# Editing a minibinder against a bacterial DUF6998 domain-containing protein

The target is a bacterial DUF6998 domain-containing protein.

Target sequence: MSITIPEAVKQMLAIVELLCKTYPKKRFTLDGRLVGDIGEVPVEEAYDLTLFEDITKHHDAECSDGRLVQVTATMKKTLTFPADHVPHYYLGVLVGADGTFLEVFNGAGAILQEAVKGRNKAPKSSLHSISVASLRKLQSKVAEQDRIPLRSNKRVQSMRDTYPVDQHA

Starting binder sequence: NDSMYEEEDVERILKTMNKNFPAFLEAKTREEAQEIINKVERVYRQYPHRKIKRHARRLLKEMRKIFKERFGQ

The two are predicted to dock like this:
Amino acid sequence: MSITIPEAVKQMLAIVELLCKTYPKKRFTLDGRLVGDIGEVPVEEAYDLTLFEDITKHHDAECSDGRLVQVTATMKKTLTFPADHVPHYYLGVLVGADGTFLEVFNGAGAILQEAVKGRNKAPKSSLHSISVASLRKLQSKVAEQDRIPLRSNKRVQSMRDTYPVDQHA
Amino acid sequence: NDSMYEEEDVERILKTMNKNFPAFLEAKTREEAQEIINKVERVYRQYPHRKIKRHARRLLKEMRKIFKERFGQ
Repeated sequence: MSITIPEAVKQMLAIVELLCKTYPKKRFTLDGRLVGDIGEVPVEEAYDLTLFEDITKHHDAECSDGRLVQVTATMKKTLTFPADHVPHYYLGVLVGADGTFLEVFNGAGAILQEAVKGRNKAPKSSLHSISVASLRKLQSKVAEQDRIPLRSNKRVQSMRDTYPVDQHA
Repeated sequence: NDSMYEEEDVERILKTMNKNFPAFLEAKTREEAQEIINKVERVYRQYPHRKIKRHARRLLKEMRKIFKERFGQ
């Protein structure tokens, strides 16, 4: 018996919706490691990346050209990376309610480090958080030829407004 | 700065880069050979680490020489 990522996302969101209706003072969301793992599967399938098997690495995957890549997924408006160790290369994706994903950032970790450099000191948090919108803007600093390529010359659709970005917010 | 890189990561990058040379020699078409050159070029551009850049530069020099001999450019 098997399940696809899009089918699994739909079922989990249906359960989350029921929880929110049953317990209206709470706002249940899909996030954390489960969403991360859900994002990594289709990323490995679509990109020239191979996931590492053990959890002791600073990075989640390796490109066939040898680049070490942190892969991070969200169903929300922000992505994270370690505050004490900037990844060599970062691939951030947004997972939609239909279980598809969109590329948000595909670039060197140094770009992320520079973007957070002027922030007020984070508390003893282990993670920097950066918005999908900010990452999308930073993507323009990455030359197309330097990005992690797709396996079959498929292009991951560039981020479109698949998350609730409210211009009037 | 070389100190920003764990020794294990540097070794892994070098090992993967080394696999590209035999793959390049076995490439059957100009396009296949060029893509392997592109892979090593990406590592050269992306990693400021002295050992990685030196190794990538050595591979690229030899690959470009052979590429020109095999494909005329």

Every structure and binding effect described here is computed, and none has been measured.

## Variant 1: M4R

Here M4R greatly raises predicted binding. Met4, in the binder's opening loop, only grazes target His88, whereas arginine hydrogen-bonds to target Gln113. Binder Gln46 also gains a hydrogen bond to the backbone of His88, and binder Tyr47 gains one to that same residue. The benefit may therefore come partly from better seating elsewhere. M4R is carried forward.

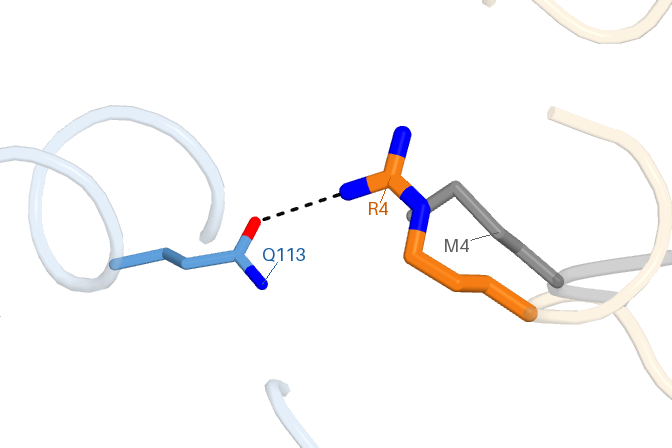
M4R beside target Gln113, with the old side chain gray, the new one orange and target residues blue. These views use one predicted model apiece and draw its polar contacts as dashes; the description keeps to bonds found in a majority of the models.

## Variant 2: R4T/K39N/R42N

After R4T/K39N/R42N, the binder is predicted to hold the target far more loosely than the best design so far does. No reliable bound structure emerges, so only the old contacts can guide us. Binder Arg4 bonds to target Gln113. In the binder's second helix, Lys39 hydrogen-bonds to target Ser64 and rests on Asp65, while Arg42 forms a salt bridge with Asp65. The shorter, neutral replacements may not reach these partners, but no single edit can be blamed. All are dropped.

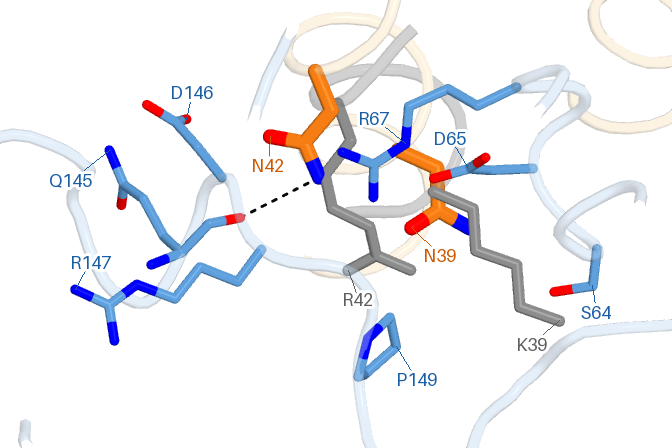
R42N and K39N near target Ser64, Asp65, Arg67 and Asp146.

## Variant 3: K39R/Y47R

If K39R/Y47R is engineered into this binder, the target is expected to find it a much looser partner. The placement of the binder becomes uncertain. Tyr47, in the loop after its second helix, normally lies against target Arg67 and His88 and hydrogen-bonds to His88 and the Leu68 backbone. Arginine would trade that ring for a positive charge beside Arg67. K39R preserves charge but changes shape, and may also contribute. Neither is kept.

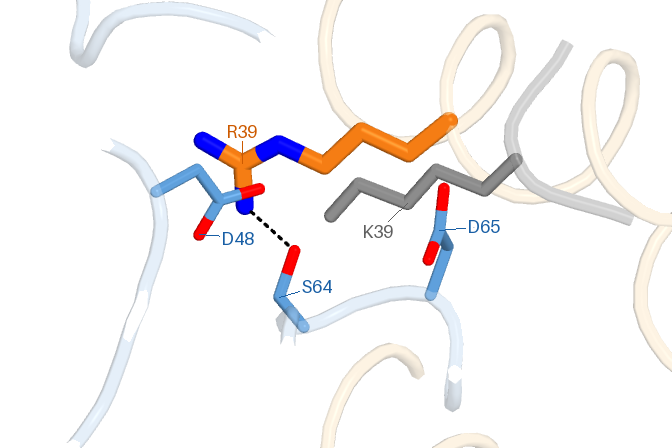
K39R near target Asp48, Ser64 and Asp65.

## Variant 4: R12F/K39E

Here R12F/K39E sharply lowers predicted binding, leaving no trustworthy model of the complex. Arg12, in the binder's first helix, lies against target Phe52 and Leu68. Phenylalanine might seem suited to those greasy neighbors, but it lacks arginine's flexible reach. Meanwhile, K39E puts a negative charge where lysine meets target Asp65. Either could be responsible, and both are discarded.

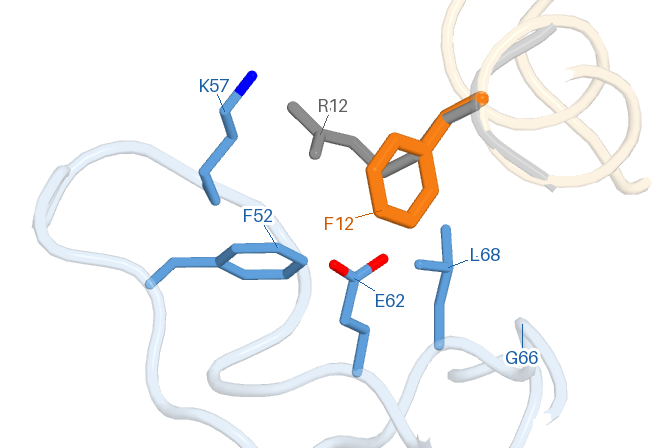
R12F laid onto the earlier design's pose, near target Phe52, Glu62 and Leu68.

## Variant 5: R12N/R45Q

After R12N/R45Q, the modelled grip is far looser than that of the best design so far. The binder finds no convincing position. Asparagine offers less surface than Arg12 for covering target Phe52 and Leu68. Glutamine cannot reproduce the salt bridge between Arg45, in the binder's second helix, and target Asp146. Both losses plausibly matter, and the arginines stay.

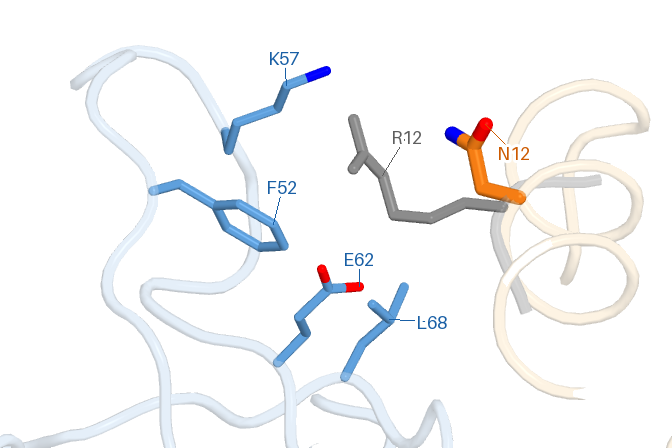
R12N laid onto the earlier design's pose, near target Phe52, Lys57 and Leu68.

## Variant 6: R45S/Y47A

With R45S/Y47A built in, the target is predicted to find the binder a far looser partner. How the two would fit together is unresolved. Serine removes the charge that pairs with target Asp146 and the length that reaches Gln145. Alanine removes the ring and hydroxyl of binder Tyr47, probably leaving a gap beside target Arg67 and His88. The edits are set aside, their effects unseparated.

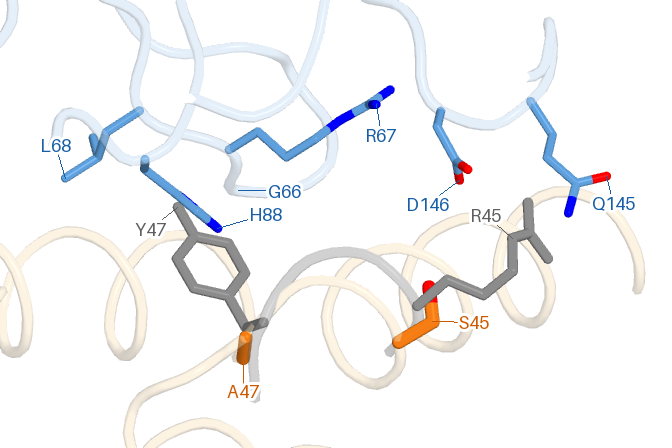
Y47A and R45S near target Arg67, Leu68, His88, Gln145 and Asp146.

## Variant 7: R4E/Y44D/H55N

Here R4E/Y44D/H55N raises predicted binding. Binder Glu4 gives up the hydrogen bond to target Gln113, so that bond is evidently dispensable. Positions 44 and 55, in the binder's second and third helices, make no lasting target contact before or after. Elsewhere, binder Gln46 stops touching target Tyr89, and binder Arg12 no longer sits close to the like charge of target Lys57. Less repulsion might help, but the contacts do not clearly explain the gain. All three edits are carried forward.

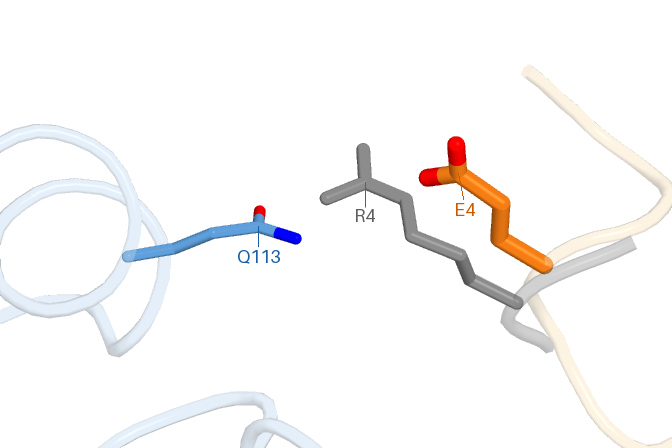
R4E beside target Gln113.

## Variant 8: K39Y/V43L

After K39Y/V43L, the binder is expected to hold on much more loosely than the best design so far does. No dependable arrangement is found. Binder Lys39 and Val43, a helical turn apart, both rest on target Asp65. Tyrosine removes the complementary charge and leucine adds bulk, so the pair may fit poorly against this target loop. Neither is retained.

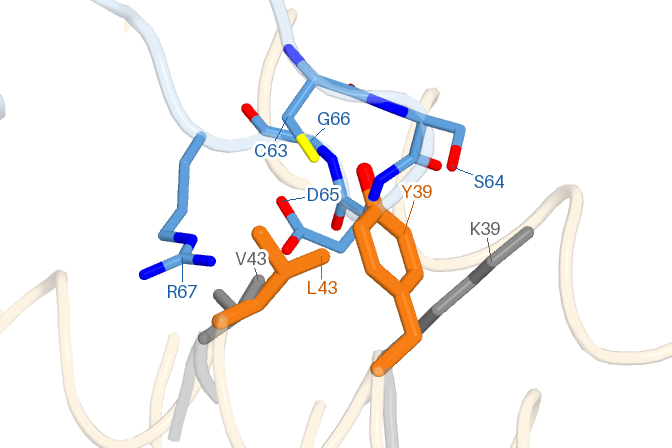
K39Y and V43L laid onto the earlier design's pose, near target Ser64, Asp65 and Arg67.

## Variant 9: I13V

If I13V is introduced, the target is predicted to find the binder a much looser partner. Valine, in the binder's first helix, still touches target Leu68, as isoleucine does. Binder Thr16 and Arg45 add packing against target Glu62 and Asp146, respectively, but binder Gln46 loses its hydrogen bond to the target His88 backbone. These shifts hardly explain so large a drop, though losing a methyl group may loosen the fit against Leu68. Ile13 stays.

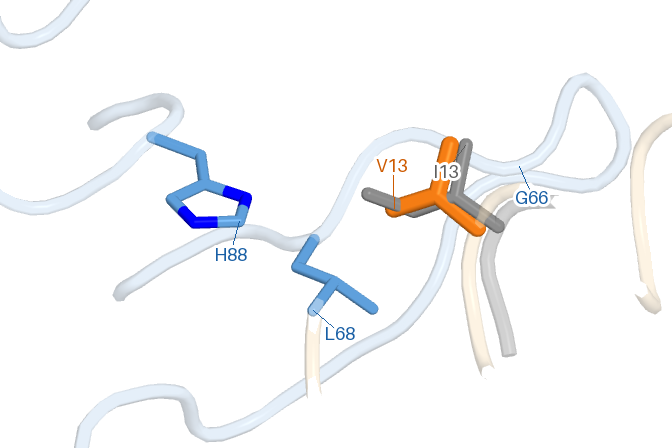
I13V near target Gly66, Leu68 and His88.

## Variant 10: R42P/Q46G

Here R42P/Q46G raises computed binding. Pro42, in the binder's second helix, gives up the salt bridge to target Asp65 but still touches target Arg67, now without a competing positive charge. Gly46 loses glutamine's contacts with Arg67 and the His88 backbone, and only brushes target Tyr89.

The binder's first helix shifts its contacts too. Ile13 reaches target Gly66, Thr16 reaches Ser64, and Asn20 hydrogen-bonds to the Ser64 backbone, while Asp9 leaves His88. Proline and glycine usually destabilize helices, but together they may let this binder settle closer. Both are carried forward.

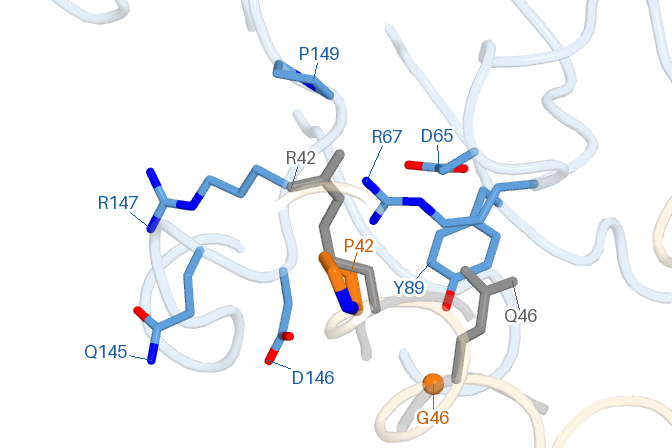
R42P and Q46G near target Asp65, Arg67, Tyr89 and Asp146.

## Variant 11: R12A

After R12A, the predicted hold is far looser than that of the best design so far. The complex can no longer be modelled with confidence. This lone edit shows that binder Arg12 matters in its own right, probably because its long side chain covers target Phe52 and Leu68 in a way alanine cannot. It is not kept.

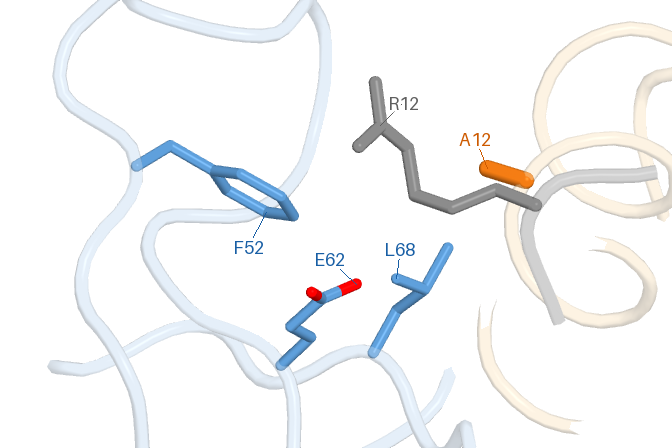
R12A near target Phe52, Glu62 and Leu68.

## Variant 12: Y47H

If Y47H is made, the target is expected to find the binder a far looser partner. No credible binding position remains. Binder Tyr47 now spans target Arg67, His88 and Tyr89, with hydrogen bonds to His88 and the Leu68 backbone. Histidine is also aromatic and polar, but is probably too short to do the same job. Tyrosine stays.

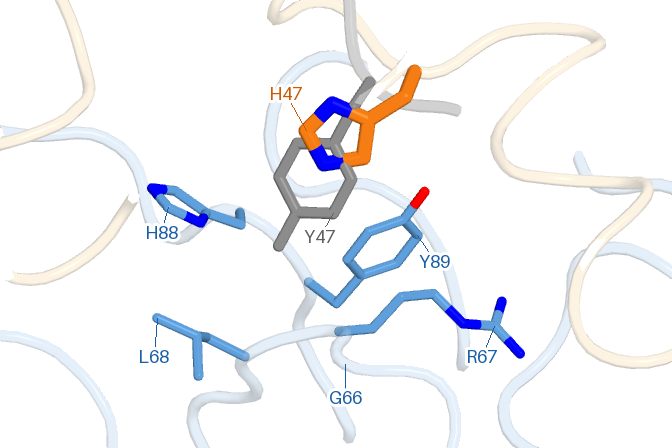
Y47H laid onto the earlier design's pose, near target Arg67, Leu68, His88 and Tyr89.

## Variant 13: N18D

Here N18D keeps predicted binding about steady. Neither asparagine nor aspartate at this spot in the binder's first helix makes a persistent target contact, which likely explains why the added charge matters little. The edit is not adopted.

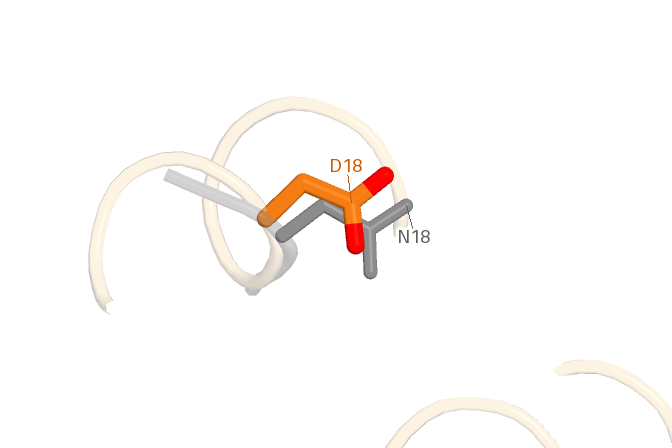
N18D, with no target residue close enough to be drawn.

## Variant 14: D9P/P42L/G46P

After D9P/P42L/G46P, the binder is predicted to cling far more loosely than the best design so far does. Its bound position is left in doubt. Binder Asp9 normally touches target Leu68, and proline could distort the first helix there. Leu42 and Pro46 could crowd target Arg67 and Tyr89. The cause cannot be singled out, and none is kept.

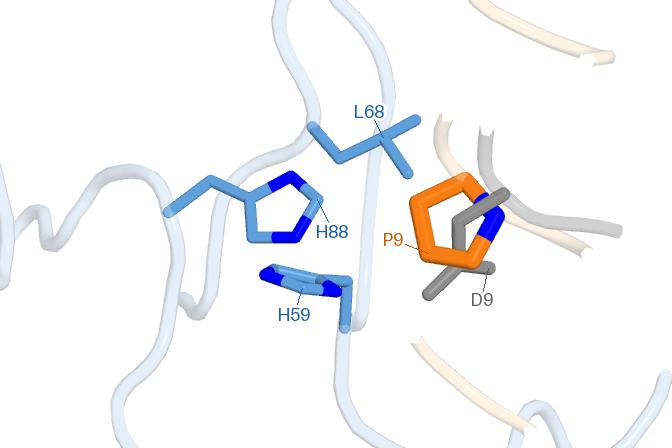
D9P laid onto the earlier design's pose, near target His59, Leu68 and His88.

## Variant 15: E6R/R12W/K39R

With E6R/R12W/K39R engineered in, the target is predicted to find the binder a much looser partner. Yet Arg6, in the binder's opening loop, rests on target His58, which glutamate only skims. Trp12 keeps the contacts with target Phe52 and Leu68 and adds packing and a hydrogen bond with Glu62. Binder Arg39 still touches target Asp65 but loses lysine's hydrogen bond to Ser64. That loss may contribute, though the contacts do not fully explain the drop. The edits are dropped.

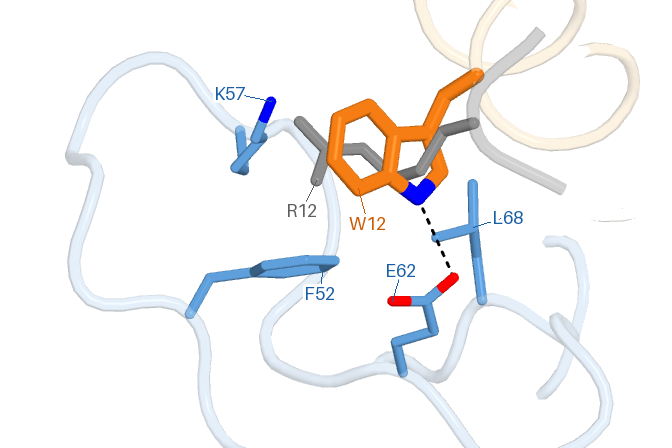
R12W near target Phe52, Lys57, Glu62 and Leu68.

## The resulting design

Variant 10 is the best overall, differing from the start by M4E/R42P/Y44D/Q46G/H55N. Its predicted binding is far better than the starting design's, and its interface is modelled with confidence.

Final binder sequence: NDSEYEEEDVERILKTMNKNFPAFLEAKTREEAQEIINKVEPVDRGYPHRKIKRNARRLLKEMRKIFKERFGQ

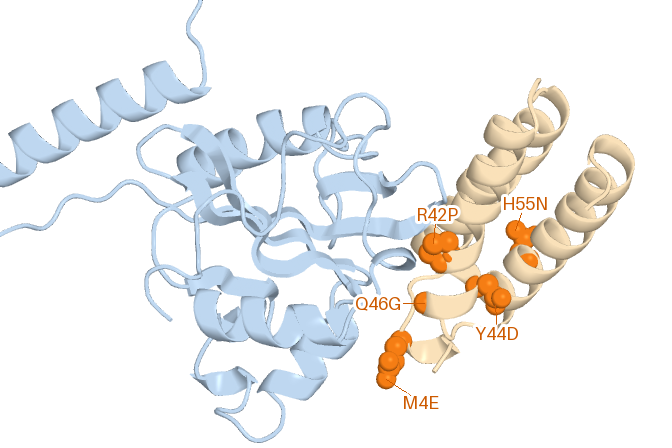
The whole final complex, with the target pale blue, the binder pale orange and side chains that differ from the start as orange spheres.

## What this target wants from a binder

The predictions favor a close fit over target Ser64 through Leu68 and the nearby His88. The clearest preferences, each supported by a lone edit, are binder Arg12 across Phe52 and Leu68, Ile13 against Leu68, and Tyr47 spanning Arg67, His88 and Tyr89. Avoid shortening these side chains, even slightly.

The models also favor binder Lys39 and compact Val43 at target Ser64 and Asp65, and positive Arg45 opposite Asp146, although these positions are only tested alongside other edits. Polar Thr16 and Asn20 supply hydrogen bonds to target Glu62 and the Ser64 backbone. Near target Arg67, the small, uncharged pair Pro42 and Gly46 is preferred to the original arginine and glutamine, so added bulk or positive charge there looks risky. Binder positions 4, 18, 44 and 55 appear more forgiving. Extra contacts alone do not guarantee better predicted binding.